Nanobody replacements at the surface of a tetratricopeptide repeat protein

A glycine in one of the target's helices leaves its backbone open to a binder, with hydrophobic side chains around it and charged ones nearby. The target is a tetratricopeptide repeat-containing protein from Reichenbachiella, and the binder is a 121-residue nanobody. None of these nanobodies has been made or tested; their structures and binding effects are all computed.

Target sequence: MKSLNILIVFVIAATFANAQNKKYIKTMESSIPTIYQAESIADLDASANKFDRIGQAEADQWEPYYYASLSYVFKAFRIEDLQAKDQILDQALVVLGKASTLSENNSEIIALQGFINMIKIGVDPGTRGQTLSPKIMADYGKALKLDPNNPRANLFMGQMLYGTAQFFGTGVDDACALVDKSIMLFESEKPASSIAPSWGLPSAQQYKKQCETALAKAETQE

Starting nanobody: QVQLQESGGGLEQPGGSLRLSCATSGVISDFNTMGWYRQAPGKQRELVATFTYFFIFNYADFVEGRFTISRDNAKNTVYLQMNGLRPEDTAVYYCHAIKKIPGTLTGDSYWGQGTQVTVSS

Modelled complex:
Amino acid sequence: MKSLNILIVFVIAATFANAQNKKYIKTMESSIPTIYQAESIADLDASANKFDRIGQAEADQWEPYYYASLSYVFKAFRIEDLQAKDQILDQALVVLGKASTLSENNSEIIALQGFINMIKIGVDPGTRGQTLSPKIMADYGKALKLDPNNPRANLFMGQMLYGTAQFFGTGVDDACALVDKSIMLFESEKPASSIAPSWGLPSAQQYKKQCETALAKAETQE
Amino acid sequence: QVQLQESGGGLEQPGGSLRLSCATSGVISDFNTMGWYRQAPGKQRELVATFTYFFIFNYADFVEGRFTISRDNAKNTVYLQMNGLRPEDTAVYYCHAIKKIPGTLTGDSYWGQGTQVTVSS
């Protein structure tokens, strides 16, 4: 009687835990596309808030906080005011820090951290170009050491090298080789799960067009 | 004061191409952000494409890879290459720039007068 009641409690608890995990995955699968489909700042605020609530309810999952941070990044792209943009990027870093505490040495989290700091250079490049660049390069280097085939990390490194080359008036060949590599990696990407990061191919393709323009201009000036 | 002057608008067929130009009276590398916005009749002005300094190029989703923002620093000119034009692209296109006020995180915003793009239906 007691051992049968204990077995029944374990079976019920196991089926309840499995149902909760399926609900978590389903909720994430339906929520992630709202970042890319957002038509307004209000949509991105709603996405960030939703992911933050999921992360609070799912105490050991890093992905909700990653996507809350990504929602803030997409919001920052829509903000013209430099101070407001910088504050949104600071919010993105704070929530991404929660993901970091839940998943150490995560190539995706580290790459996004570097990317947010790269955007922050553009807010105050005269001050931040020198102060943030070593941190950004260290983050991208670490992300690529952890996963050399991370298409987002390859793209972000390419973007960093492109911007640095443009600033110093040097060639973009190395930067654009990384953009090309990122596109090849995006095309062969097999995400670890249905909720793992898989975004960035359209951005890489658009950046390839930037590369083509820059390389063509360099040839005519030679 | 920074002045922005758009040109290159006009009438085009569906699937056609236009290149918009934005000449600036300032040095392009001094701007934090430059880009293009558009406003169709009865609609709010919306982002088309921006670049944030030298690192980040951002496009609205409706662009779908058809438009490319670029710059020529020597000519202090920003471009929008528009390919695969659709009737929905019909709007006034505005050049926009933000320049940080020294010693602050406040930016001055500058707008051009706009150039009309019309794509026949």
């Amino acid at each position: 009687m007691k051992s049968l009641n204990i077995l029944i409690v374990f079976v019920i608890a196991a089926t309840f835990a499995n149902a909760q995990n399926k609900k978590y995955i389903k909720t994430m699968e339906s929520s992630i596309p709202t970042i890319y489909q957002a038509e307004s700042i209000a949509d991105l605020d709603a996405s960030a808030n939703k992911f933050d609530r999921i992360g609070q309810a799912e105490a050991d999952q890093w992905e909700p906080y990653y996507y809350a941070s990504l929602s803030y990044v997409f919001k920052a792209f829509r903000i013209e005011d430099l101070q407001a943009k910088d504050q949104i990027l600071d919010q993105a870093l704070v929530v991404l820090g929660k993901a970091s505490t839940l998943s150490e040495n995560n190539s995706e989290i580290i790459a996004l951290q570097g990317f947010i700091n790269m955007i922050k250079i553009g807010v105050d490049p005269g001050t931040r170009g020198q102060t943030l660049s070593p941190k950004i390069m260290a983050d991208y280097g670490k992300a690529l050491k952890l996963d050399p085939n991370n298409p987002r990390a390859n793209l972000f490194m390419g973007q960093m090298l492109y911007g640095t080359a443009q600033f110093f008036g040097t060639g973009v060949d190395d930067a654009c080789a990384l953009v090309d590599k990122s596109i090849m990696l995006f095309e062969s990407e097999k995400p670890a799960s249905s909720i793992a990061p898989s975004w960035g191919l359209p951005s890489a393709q658009q950046y390839k067009k930037q590369c083509e323009t820059a390389l063509a201009k360099a040839e005519t000036q030679e | 004061q920074v002045q922005l002057q758009e040109s290159g608008g006009g009438l085009e067929q569906p699937g056609g191409s236009l290149r918009l130009s934005c000449a600036t009276s300032g040095v392009i590398s001094d701007f934090n952000t430059m880009g293009w916005y558009r406003q169709a009749p009865g609609k709010q002005r919306e982002l088309v494409a921006t670049f944030t300094y030298f690192f980040i190029f951002n496009y609205a989703d409706f662009v779908e890879g058809r438009f490319t923002i670029s710059r020529d620093n020597a000519k202090n000119t920003v471009y929008l290459q528009m390919n695969g034009l659709r009737p929905e692209d019909t709007a006034v296109y505005y050049c926009h720039a933000i320049k940080k006020i020294p010693g602050t995180l406040t930016g001055d915003s500058y707008w051009g007068q706009g150039t009309q793009v019309t794509v026949s239906s």

Numbering runs sequentially along each chain and follows no antibody scheme. Each variant is compared with the parent sequence, meaning the best design so far.

1. Suppose we introduce Gly107Arg in the binder's CDR3 loop, where the glycine only grazes the target's Leu82. What happens to binding? Predicted binding decreases sharply, and no reliable binding pose emerges. The loop may need glycine's flexibility or lack room for arginine. The starting design remains the parent sequence.

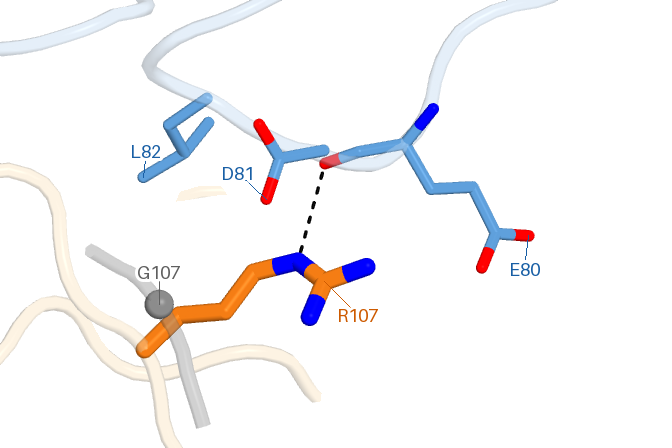
Gly107Arg is shown with the old residue in gray, the new side chain in orange, and target residues Glu80, Asp81 and Leu82 in blue. Dashes in these pictures mark polar contacts in a single prediction; the text follows the consensus of the predictions, so the two can differ.

2. In CDR2, Phe55 rests against the target's Met118, Ile121, Met160 and Gly163, and Ile56 against its Phe77, Phe115 and Ile119. True or false: Phe55Leu + Ile56Val strengthens binding? False; predicted binding gets weaker, and the pair is dropped. Leu55 retains only a backbone hydrogen bond to target Tyr207, Val56 reaches only Phe77, and binder Phe57 loses target Tyr162. The smaller side chains probably leave this hydrophobic surface underfilled.

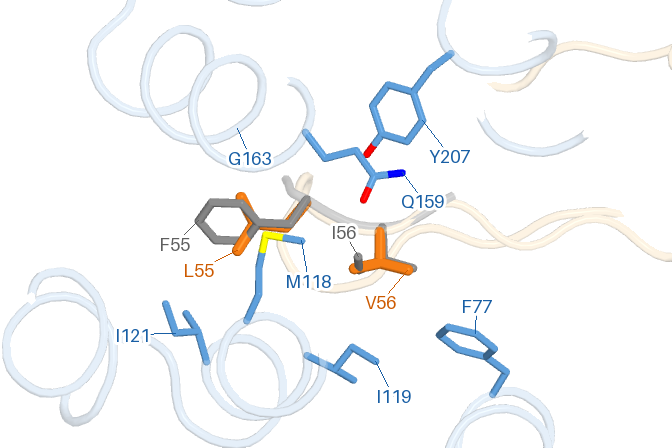
Phe55Leu + Ile56Val is shown with target residues including Phe77, Met118, Ile119, Ile121 and Tyr207.

3. Lys100 in CDR3 lies against the target's Leu82 and forms a salt bridge with its Asp124. True or false: Lys100Tyr makes the nanobody a weaker binder? True, it is predicted to become much weaker, so lysine stays. The variant cannot be placed on the target with confidence, plausibly because a neutral ring cannot supply the charge that pairs with Asp124.

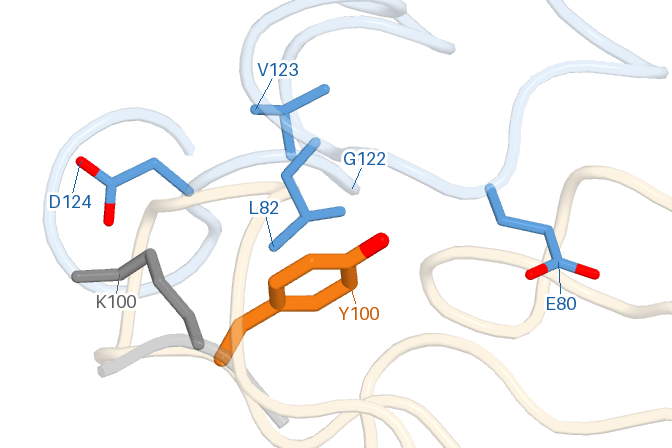
Lys100Tyr is laid onto the parent sequence's pose, beside target Glu80, Leu82, Val123 and Asp124.

4. Can you explain what His96Arg + Lys100His does, given that His96 in CDR3 touches target Glu80 and Lys100 pairs with target Asp124? It severely impairs modelled binding and is discarded. No dependable pose is found. Histidine is shorter than lysine and mostly uncharged, so a lost salt bridge is a reasonable suspect, although crowding by Arg96 could also contribute.

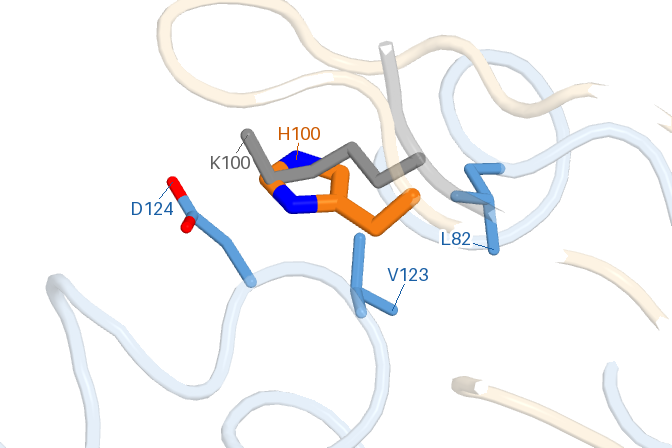
Lys100His is shown near target Leu82, Val123 and Asp124.

5. Binder Lys100 pairs with target Asp124, while Leu105, also in CDR3, meets target Gln83 through packing and a backbone hydrogen bond. What happens if we introduce Lys100Arg + Leu105Ile? Predicted binding decreases, and the parent sequence stands. The salt bridge and hydrogen bond both survive, and Ile105 even adds contact with target Val123, so the contacts do not explain the loss.

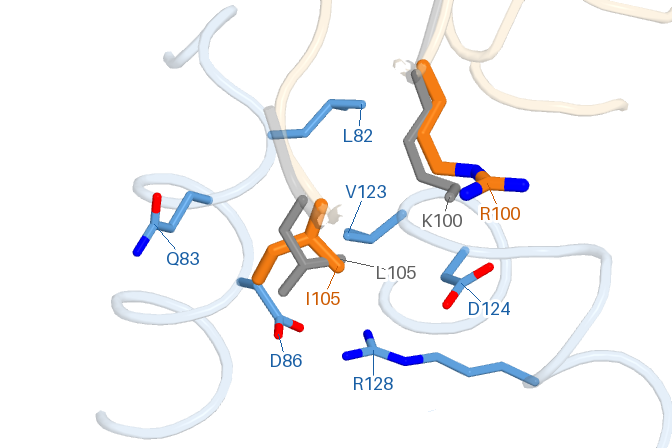
Lys100Arg + Leu105Ile is shown with target residues including Leu82, Gln83, Val123 and Asp124.

6. Asn32 in CDR1 touches the target's Leu82 and hydrogen-bonds to its backbone at Gly122 and Val123. Phe57 in CDR2 sits against target Tyr162, Tyr207 and Gln210. True or false: Asn32Lys + Phe57Tyr strengthens binding? False; computed binding gets far weaker, and neither replacement is kept. The complex has no trustworthy pose. Lysine may be unable to reproduce the short amide's hydrogen bonds, but the new tyrosine hydroxyl cannot be ruled out as a cause.

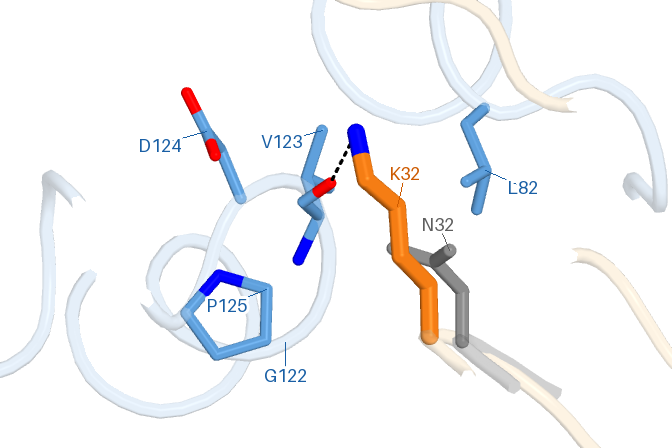
Asn32Lys is shown beside target Leu82 and the stretch from Gly122 to Pro125.

7. Ile98 in CDR3 contacts target Glu80 and Leu82, near the bridge from binder Lys100 to target Asp124. True or false: Ile98Thr + Lys100Phe makes a weaker binder? True, it becomes far weaker in the prediction and is set aside. Again no reliable pose emerges. Every variant lacking a firm positive charge at position 100 has fared this way, which suggests the charge matters, though threonine may also cost hydrophobic contact.

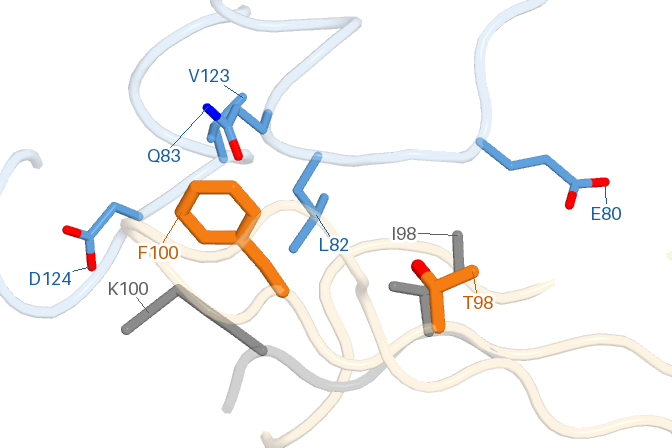
Ile98Thr + Lys100Phe is laid onto the parent sequence's pose, near target Glu80, Leu82 and Asp124.

8. What does Ile98Leu + Ser109Lys do to binding, when Ile98 lies on target Glu80 and Leu82 and Ser109 in CDR3 has no lasting contact with the target? It greatly enhances predicted binding, and this variant becomes the parent sequence. Leu98 keeps the same partners, while Lys109 forms a salt bridge with Glu80. Binder His96 gains a hydrogen bond to Glu80 as binder Tyr37 loses one, and some CDR2 packing falls away. The new charge pair is a likely source of the gain, although the replacements arrive together.

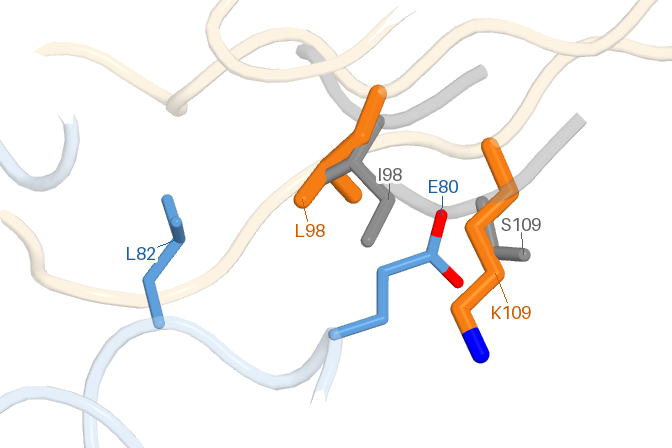
Ile98Leu + Ser109Lys is shown with target Glu80 and Leu82.

9. Thr52 in CDR2 now only brushes the target's Lys85 and Gly122. If we introduce Thr52Asp, what happens? Modelled binding decreases, so the replacement is not kept. Asp52 makes faint contact with target Ile119 and no salt bridge with Lys85, while binder Tyr53 and Phe54 rearrange their contacts. Aspartate may be too short to reach the lysine, leaving an unpaired charge beside hydrophobic residues.

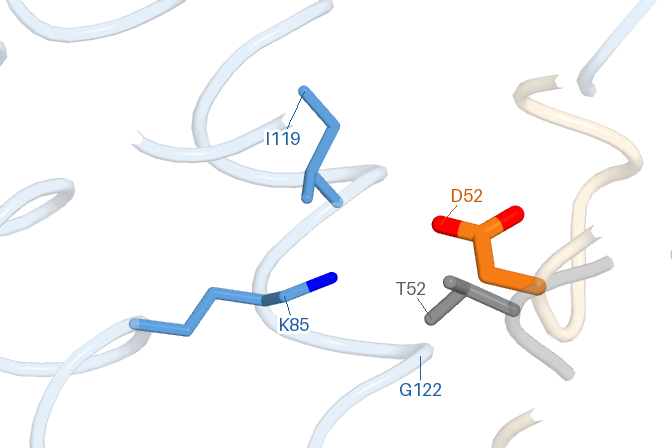
Thr52Asp is shown near target Lys85, Ile119 and Gly122.

10. Take the same threonine, with its light touch on target Lys85 and Gly122. True or false: Thr52Phe strengthens binding? True, predicted binding improves, and Phe52 joins the parent sequence. The ring nestles against target Leu82, Lys85, Ile119, Gly122 and Val123. It appears to fill space that threonine leaves empty, outweighing a lost hydrogen bond from binder Asn58 to the backbone of target Phe77.

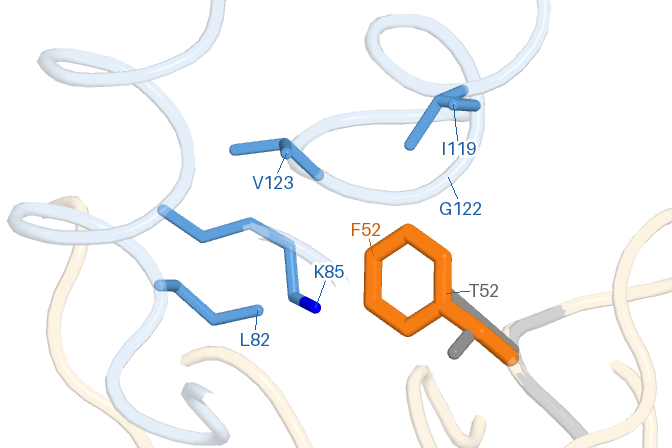
Thr52Phe is shown among target Leu82, Lys85, Ile119, Gly122 and Val123.

11. Binder Phe52 now covers that mostly hydrophobic patch. True or false: Phe52Glu makes the nanobody a weaker binder? False; its predicted binding barely shifts, and the parent sequence keeps phenylalanine. Glu52 gives up the ring's packing but forms a salt bridge with target Lys85. Being a carbon longer than aspartate probably lets it reach a partner that compensates for the loss.

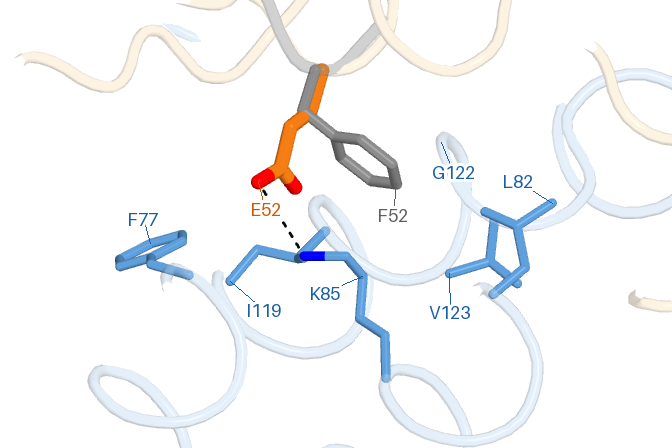
Phe52Glu is shown with target residues including Leu82, Lys85, Ile119 and Val123.

12. How does Phe52Gln + Phe55Thr affect binding, with the first ring on the patch beside target Lys85 and the second on target Met118, Ile121, Met160 and Gly163? It impairs computed binding, and both rings stay. Gln52 merely skims target Lys85 and Ile119. Thr55 touches target Met118 and Gln159 and keeps the backbone bond to Tyr207. Glutamine offers neither a ring nor a charge, and threonine covers less surface, so either could account for the decline.

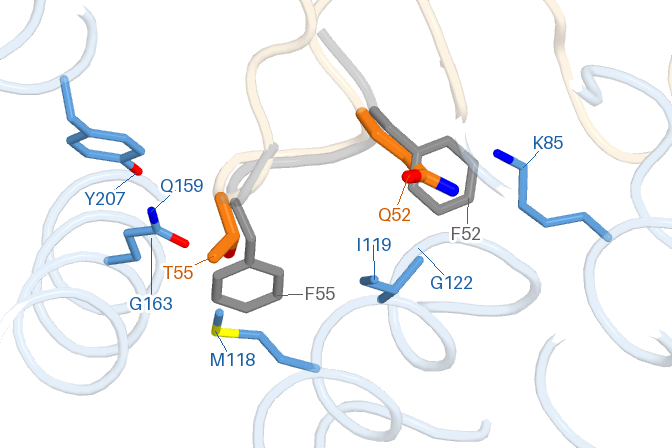
Phe52Gln + Phe55Thr is shown with target residues including Lys85, Met118, Ile119, Gln159 and Tyr207.

13. Tyr53 in CDR2 leans on target Ile121, Gly122 and Pro125, and binder Leu98 on target Glu80 and Leu82. What happens when we introduce Tyr53Phe + Leu98Ile? Predicted binding stays about the same, and the parent sequence is unchanged. Both positions keep their partners, Phe53 adds target Phe167, and binder Tyr37 regains its hydrogen bond to Glu80. Unless opposing effects cancel, the hydroxyl at 53 and the choice of isomer at 98 matter little, hinting that Lys109 drives the gain in variant 8.

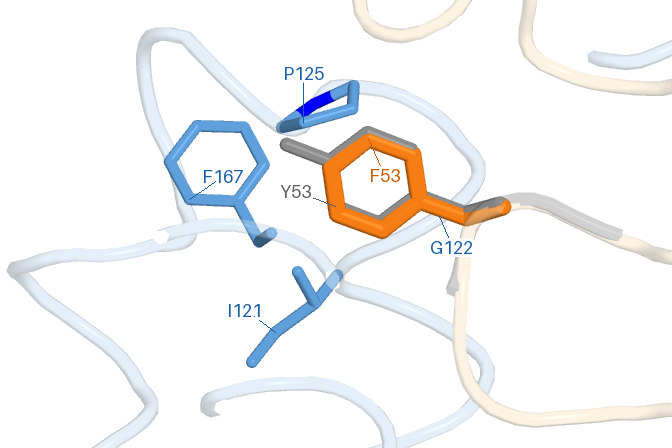
Tyr53Phe is shown beside target Ile121, Gly122, Pro125 and Phe167.

14. Tyr59 in CDR2 touches target Gln206 and hydrogen-bonds to Gln210, while binder Leu105 lies against target Gln83 and Asp86. True or false: Tyr59Ser + Leu105Trp strengthens binding? False; predicted binding gets much weaker, and the variant is dropped. The nanobody shifts, leaving Ser59 scarcely touching target Arg78 and Trp105 spread over target Leu82, Gln83, Asp86 and Val123. The backbone bond to Gln83 disappears, as does the bond from binder Asn32 to Val123. Losing the tyrosine anchor, accommodating the bulky tryptophan, or both may cause the shift.

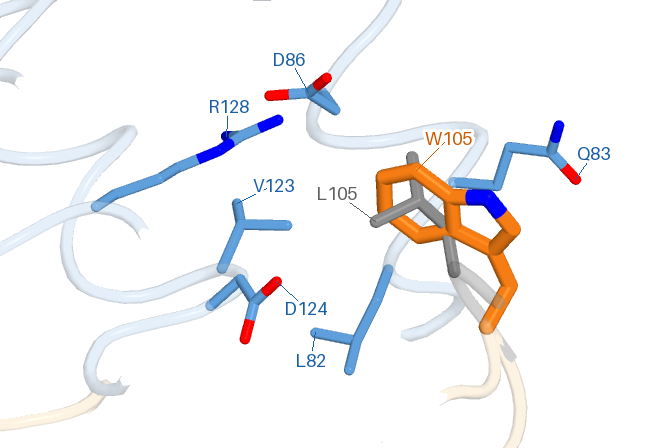
Leu105Trp is shown with target residues including Leu82, Gln83, Asp86 and Val123.

The best design overall is variant 10, which carries Thr52Phe + Ile98Leu + Ser109Lys. It has a confidently modelled interface and is predicted to bind far better than the start.

Final nanobody: QVQLQESGGGLEQPGGSLRLSCATSGVISDFNTMGWYRQAPGKQRELVATFFYFFIFNYADFVEGRFTISRDNAKNTVYLQMNGLRPEDTAVYYCHALKKIPGTLTGDKYWGQGTQVTVSS

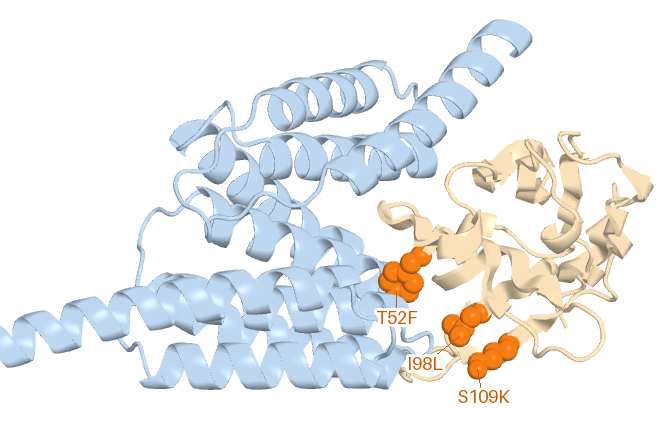
The final complex shows the target in pale blue and the binder in pale orange, with the side chains from Thr52Phe + Ile98Leu + Ser109Lys as orange spheres.

So what does this target want from a binder? Against its helices, the predictions favor large hydrophobic side chains across binder positions 52 to 57. Position 52 takes phenylalanine for packing or, about equally well, glutamate to reach target Lys85. Either tyrosine or phenylalanine appears to serve at 53.

At the target's acidic loop residues, the predictions favor lysines, with binder Lys100 facing Asp124 and binder Lys109 facing Glu80, supported by His96 and by leucine or isoleucine at 98. The favored design also keeps binder Asn32, Tyr59 and Leu105 with their hydrogen bonds, although these positions are only ever changed alongside another.

The predictions argue against removing the positive charge at 100, replacing Gly107 with arginine, placing aspartate at 52, or shrinking 55 and 56 together. Added charge seems useful here only where it can reach a partner.